Engineer: The target is a putative acetyltransferase: MKFAVTPEPWDAEDGARLRSMQRSELDARYGSDDHEPGSAPSAEDITVFLVARNHEGTAIACGALRRLDAASAEIKRMFVLPHHRGSGAATAVLRSLEAEAARLGLSELKLETGTAQPDAIRFYEREGYRLIDNFGPYEGEPLSVCYARSLV

The starting design is a 65-residue minibinder: SLNLGYIATPEEMQGLLRLGMSIRKMRRELKKLRAAGDTENAEKLAAIIEIDMEIFKILDAIFNP

Computed backbone of the complex, before any changes:
């Protein structure tokens, strides 16, 4: 199964819809709309936003990078439509984010996910991300787990 | 780690999540108290957070071996 993974505007309709669906899913999982420990990403602080489209042109997955420092970025807003999970779309987005980060001269990607998100944990571990100490706004947060991967 | 062969029920997993969310909310309140200079209430809340974090760690180890 093949996907076209390309940059798209943060504020374009399909990307905004995917991120809204992710927020709704997480809000339901946590029982609250106030569950994110860090600052929400915005068009102003996102360096890369990618959308995966299937052969029919349907936007089915997305992911973003937010710069952390000169050498690293944080992966944000990784999401796959429920009916397209298990299709390889998440991996395609992840590898494309890594390629974009490398083109930008970054040497490491980091992320936070939740202990209540075991599918995300399994995904990142399978894709070669290693557990790290919680960083930045995630320090001391009992529901957060953090991962990283070197790009060099 | 503690391995009891236990399989947490959905209700137990939800309870662990609610405890984690409660800790997160208390940590936000602690930051507000410190910023306001309310050291007495900040110290009281910090002690509660520390206790609840230990409870969370124990339950997490039992539920997610």
């Amino acid at each position: 199964m093949k996907f076209a993974v390309t940059p798209e505007p943060w504020d374009a309709e399909d990307g905004a819809r995917l991120r809204s669906m992710q927020r709704s899913e997480l809000d339901a999982r946590y029982g609250s709309d106030d569950h994110e420990p860090g600052s929400a990403p915005s068009a102003e602080d996102i360096t890369v936003f990618l959308v995966a489209r299937n052969h029919e042109g349907t936007a089915i997955a997305c992911g973003a990078l937010r710069r952390l420092d000169a050498a690293s970025a944080e992966i944000k807003r990784m999401f796959v439509l429920p009916h397209h999970r298990g299709s390889g779309a998440a991996t395609a987005v992840l590898r494309s984010l890594e390629a974009e980060a490398a083109r930008l001269g970054l040497s490491e990607l980091k992320l936070e996910t939740g202990t209540a998100q075991p599918d995300a944990i399994r995904f990142y571990e399978r894709e070669g991300y290693r557990l790290i100490d919680n960083f930045g706004p995630y320090e001391g947060e009992p529901l957060s787990v953090c991962y990283a991967r070197s790009l060099v | 780690s503690l391995n009891l062969g236990y399989i947490a029920t959905p209700e137990e997993m939800q309870g662990l999540l609610r405890l984690g969310m409660s800790i997160r909310k208390m940590r936000r309140e602690l930051k507000k108290l410190r910023a306001a200079g309310d050291t007495e209430n900040a110290e009281k809340l910090a002690a509660i957070i520390e206790i609840d974090m230990e409870i969370f760690k124990i339950l997490d180890a039992i539920f997610n071996p």

Where do they meet?

Analyst: The structures are modelled, so every effect on binding is a prediction rather than a measurement. The target site is mostly loops, with acidic Asp34 and Glu141 near a hydrophobic surface formed by Tyr30, Pro142 and Leu143. The binder's first helix presents Leu17, Met21, Ile23, Arg24, Arg27 and Arg28, and its second adds Met53 and Phe56.

Engineer: With that as the working design, what do Arg27Gln and Arg28Glu do together?

Analyst: The modelled interaction gets much weaker. Arg27 normally hydrogen-bonds to the target backbone at Glu139 and Gly140 and forms a salt bridge with Glu141. Arg28 pairs with target Asp34 and bonds to the backbone there and at Glu36. The mutant has no reliable pose, plausibly because it trades two positive charges for a negative one beside acidic loops.

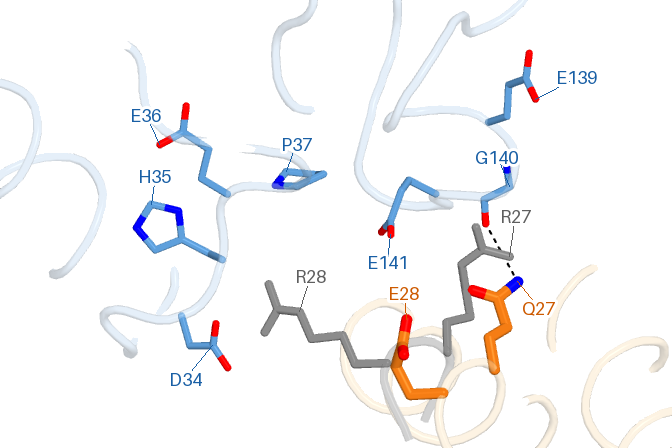
Arg27Gln and Arg28Glu near target Asp34 and Glu141, with old side chains gray, new ones orange and target residues blue. Dashes in these pictures mark polar contacts in a single prediction; the text follows the consensus of the predictions, so the two can differ.

Engineer: What about Arg27His alone?

Analyst: It is predicted to weaken binding. Histidine keeps the backbone hydrogen bond to target Gly140 but loses Glu139 and Glu141. Shorter and mostly neutral, it probably cannot span this loop as arginine does.

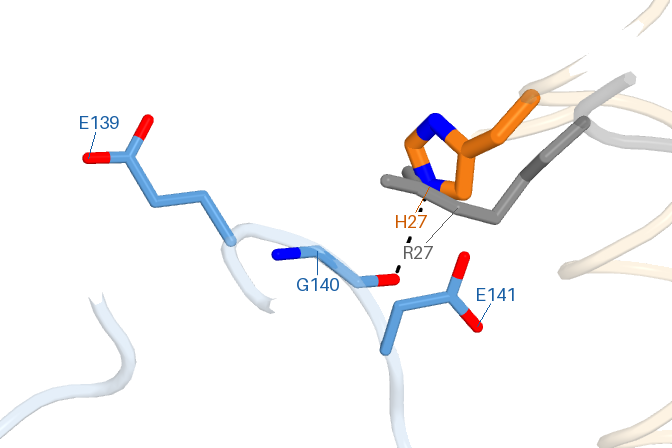
Arg27His beside target Glu139, Gly140 and Glu141.

Engineer: And Arg28Lys with Phe56Tyr?

Analyst: The modelled interaction gets stronger, and both enter the working design. Lysine keeps the salt bridge to target Asp34 and the backbone bond to Glu36, while tyrosine lies against target Pro142 and Leu143 as phenylalanine does. These contacts don't explain the gain, and neither mutation can be credited alone.

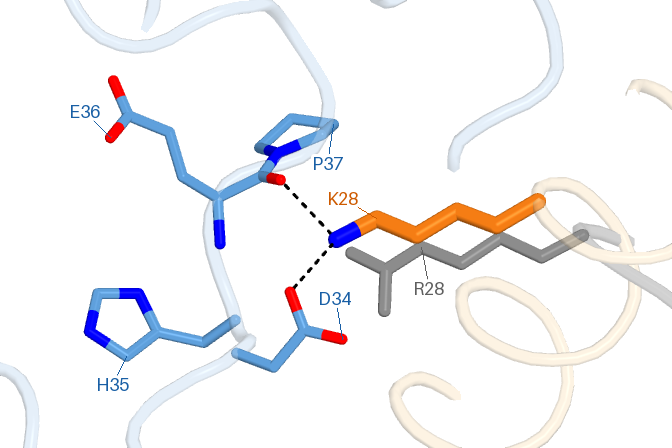
Arg28Lys beside target Asp34 and Glu36.

Engineer: How does Ile23Val with Tyr56Phe fare?

Analyst: That pair is predicted to weaken binding. Both positions still touch target Pro142, and position 56 retains target Leu143. A smaller side chain at 23 or the missing hydroxyl at 56 could matter, but the contacts leave the cause open.

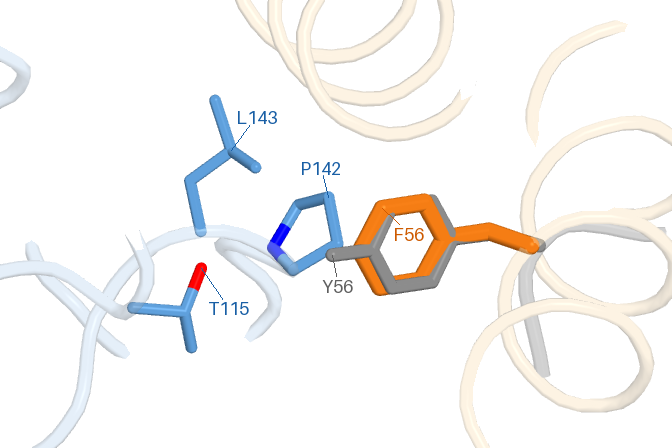
Tyr56Phe near target Thr115, Pro142 and Leu143.

Engineer: What happens with Arg24His?

Analyst: It is predicted to strengthen binding and is carried forward. Both residues nestle against target His35, Pro37 and Glu141. Histidine exchanges the Glu141 salt bridge and hydrogen bonds to His35 and Ser144 for hydrogen bonds to Glu141 and the Asp34 backbone. A compact polar ring may fit better between these loops, even though binder Lys28 loses its bond to target Glu36.

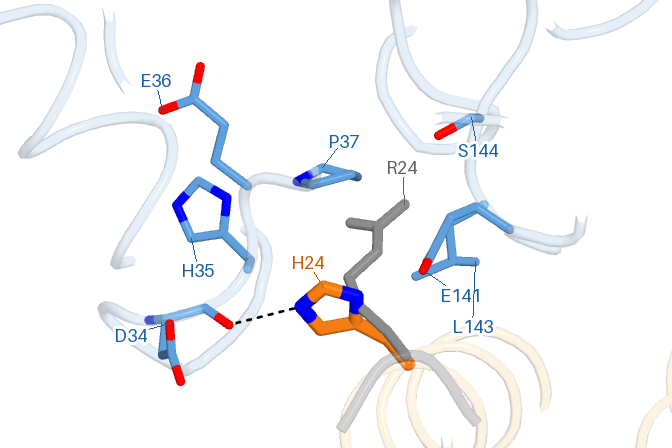
Arg24His among target Asp34, His35, Pro37 and Glu141.

Engineer: And Gly20Trp?

Analyst: The modelled interaction becomes far weaker. This first-helix glycine only grazes target Pro142 and Leu143, and the mutant cannot be placed with confidence. There is probably no room for a bulky ring where the helix approaches the target.

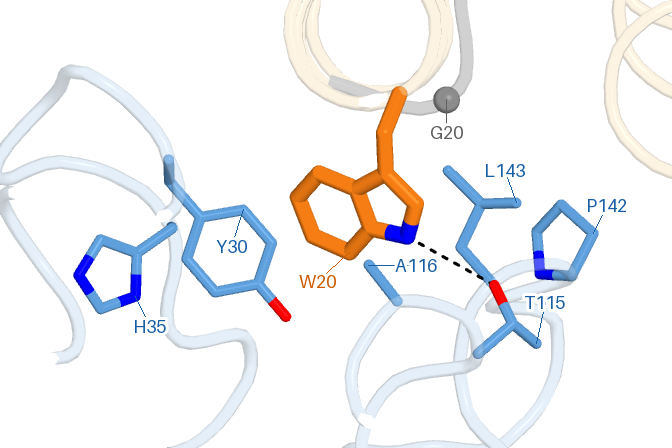
Gly20Trp near target Tyr30, His35, Pro142 and Leu143.

Engineer: What does Lys28Ile do?

Analyst: It is predicted to weaken binding sharply, leaving no dependable pose. Lysine forms a salt bridge with target Asp34, which isoleucine cannot do. That suggests the charge matters here.

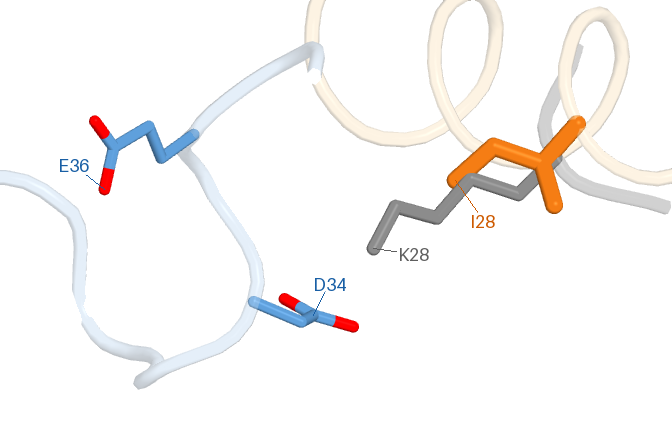
Lys28Ile beside target Asp34 and Glu36.

Engineer: How about His24Arg with Arg27Thr?

Analyst: Here the modelled interaction gets much weaker, and the binder's placement is uncertain. Position 24 reverts to a less favored but workable residue, while threonine lacks the reach and charge Arg27 uses along target Glu139 to Glu141. Both may contribute.

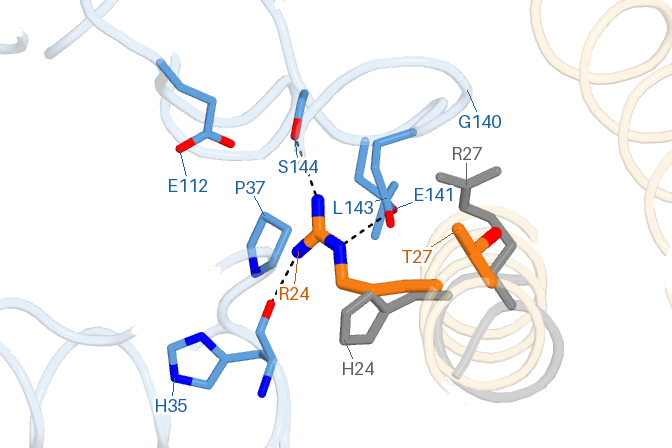
His24Arg and Arg27Thr near target His35, Gly140 and Glu141.

Engineer: And Ile23Arg?

Analyst: That mutation is predicted to weaken binding greatly. Isoleucine rests against target Pro142, whereas the mutant finds no convincing arrangement. A long, charged side chain seems unsuited to this nonpolar contact, despite the acidic residues nearby.

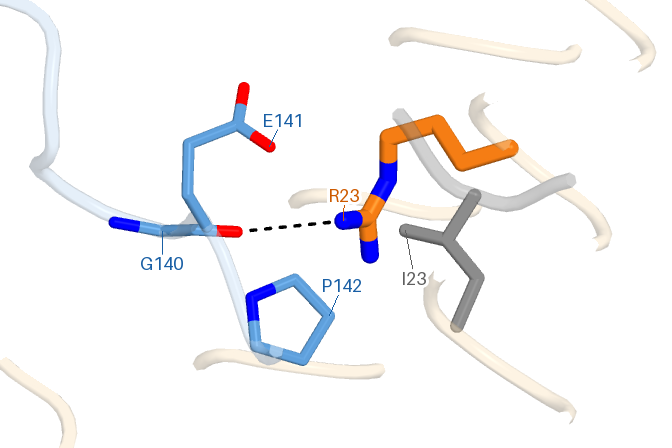
Ile23Arg beside target Gly140, Glu141 and Pro142.

Engineer: What comes of Leu17Phe with Tyr56Ala?

Analyst: A far weaker modelled interaction. Phenylalanine keeps leucine's contacts with target Tyr30 and Leu143 and adds Ala116, but alanine gives up tyrosine's hold on Pro142 and Leu143. Binder Met21 also loses target Tyr30 and His35. The missing ring, crowding at position 17, or both could be responsible.

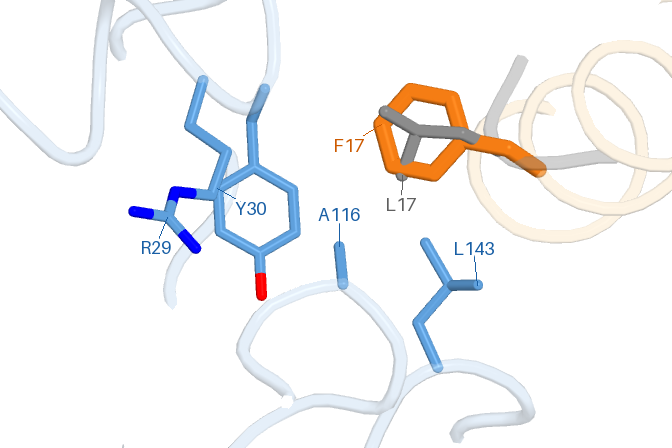
Leu17Phe near target Tyr30, Ala116 and Leu143.

Engineer: What about Lys28Glu?

Analyst: It is predicted to weaken binding severely, with no trustworthy pose. Glutamate would put a negative charge beside target Asp34, probably turning attraction into repulsion. Together with the isoleucine mutant, this points to a preference for positive charge.

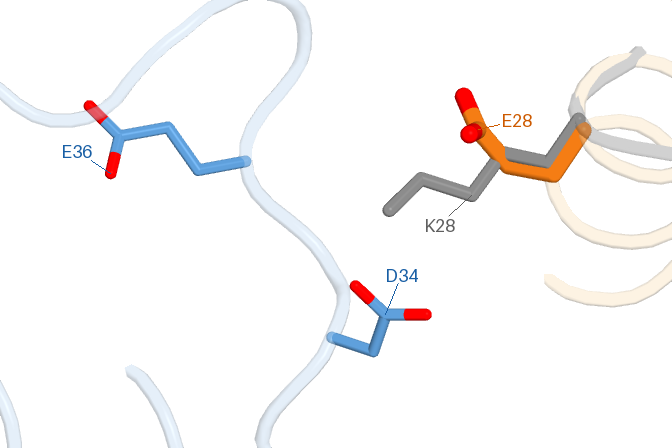
Lys28Glu laid onto the working design's pose, beside target Asp34 and Glu36.

Engineer: And Glu12Asp with Lys31Arg?

Analyst: The modelled interaction gets stronger, so both first-helix mutations join the working design. Position 12 makes no lasting target contact either way. Lys31 makes none either, and Arg31 only brushes target Glu141. The contacts offer little explanation, and the two effects cannot be separated.

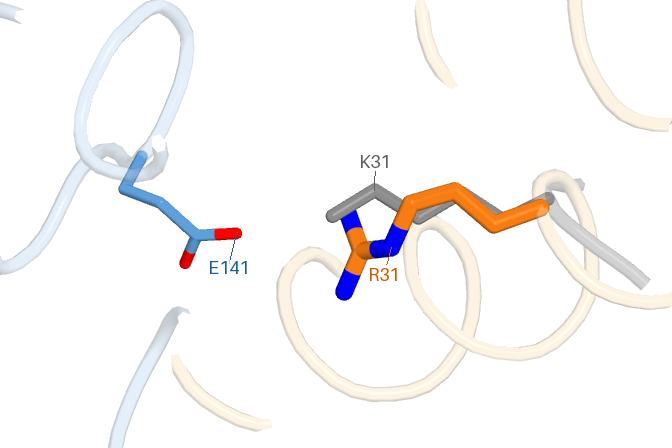
Lys31Arg near target Glu141.

Engineer: How do Leu17Arg and His24Arg fare together?

Analyst: They are predicted to weaken binding substantially. Arg17 touches target Ala116 in place of Tyr30 and Leu143. Arg24 recovers its salt bridge with target Glu141 but lacks histidine's bond to the Asp34 backbone. Lost hydrophobic packing probably adds to the cost of reverting position 24.

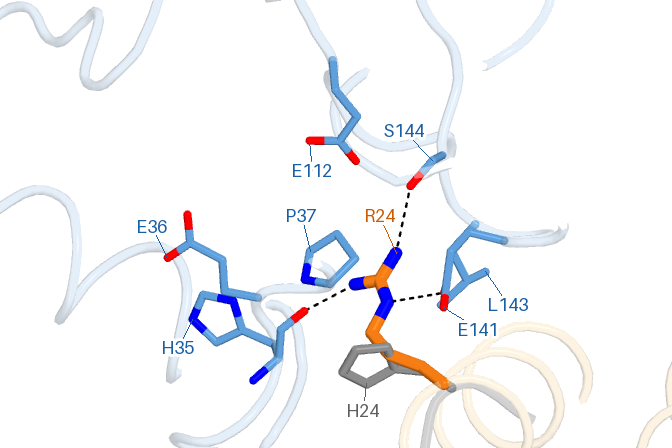
His24Arg among target His35, Pro37, Glu141 and Ser144.

Engineer: What about Leu17Ala with Arg27Gln?

Analyst: The modelled interaction is much weaker, and no clear pose emerges. Alanine offers less surface than leucine to target Tyr30 and Leu143, and glutamine cannot form arginine's salt bridge with Glu141. Either loss could dominate.

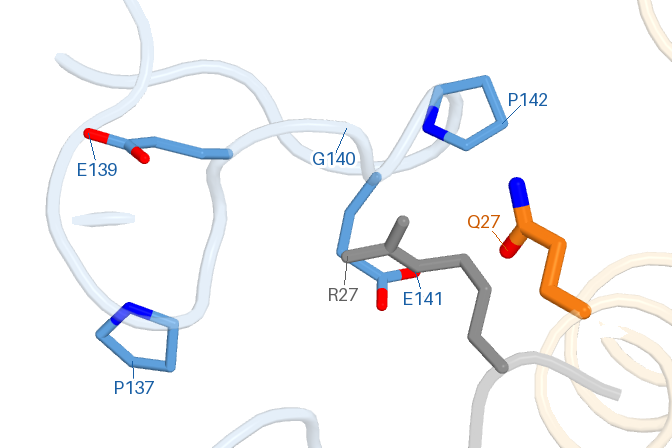
Arg27Gln beside target Glu139, Gly140 and Glu141.

Engineer: And His24Ile with Arg27Lys?

Analyst: This pair is predicted to weaken binding greatly, leaving the pose unresolved. Isoleucine cannot make histidine's hydrogen bonds to target Asp34, His35 and Glu141. Lysine keeps the charge but lacks arginine's broad hydrogen-bonding head. Its own effect remains unknown.

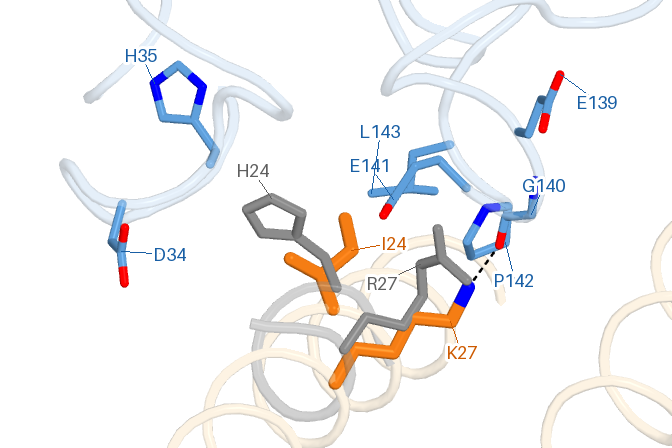
His24Ile and Arg27Lys near target Asp34, His35, Glu139 and Glu141.

Engineer: What do Ile23Leu and Tyr56Trp do?

Analyst: The modelled interaction gets weaker. Both still meet target Pro142, and tryptophan retains Leu143, but binder His24 no longer packs against target Glu141. The altered shapes may shift the fit, though neither mutation is isolated.

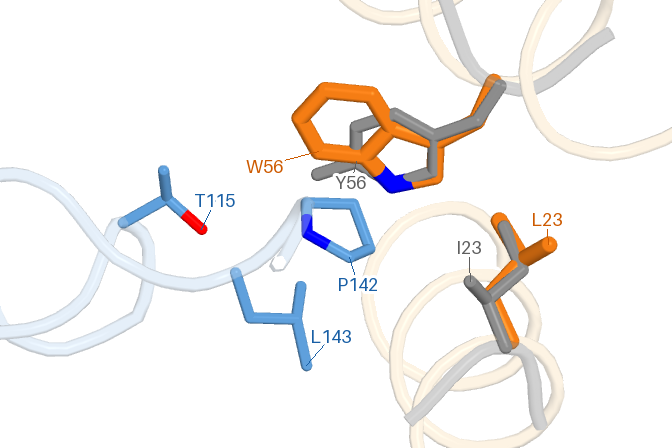
Ile23Leu and Tyr56Trp near target Thr115, Pro142 and Leu143.

Engineer: Which design comes out best overall?

Analyst: The one carrying Glu12Asp, Arg24His, Arg28Lys, Lys31Arg and Phe56Tyr. Its modelled interaction is far stronger than the starting design's, and its interface is confidently predicted. Its sequence is: SLNLGYIATPEDMQGLLRLGMSIHKMRKELRKLRAAGDTENAEKLAAIIEIDMEIYKILDAIFNP

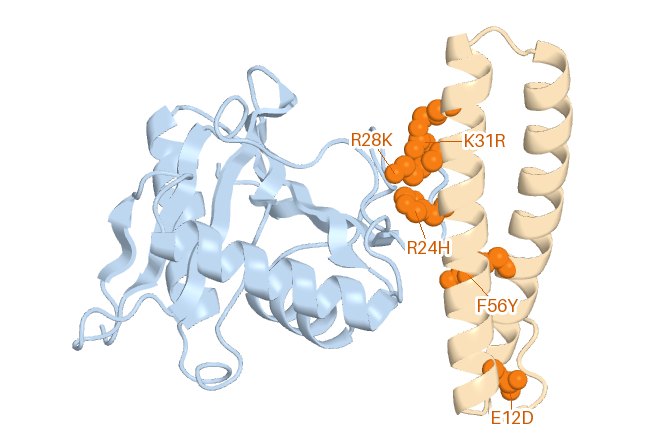
The final complex, with the target pale blue, the binder pale orange and side chains that differ from the start as orange spheres.

Engineer: So what does this target want from a binder?

Analyst: The predictions favor polar side chains that engage both acidic loops: histidine at 24 between them, arginine at 27 along target Glu139 to Glu141, and a positive residue such as lysine at 28 for target Asp34.

They also favor close hydrophobic packing, with binder Leu17 and Met21 on target Tyr30 and Leu143, and binder Ile23, Met53 and Tyr56 around target Pro142. The evidence for positions 17 and 56 comes from paired mutations, and that for the methionines from contacts alone.

They argue against bulk at 20, arginine at 23, replacing Arg27, removing the positive charge at 28, and stripping away the packing at 17 or 56.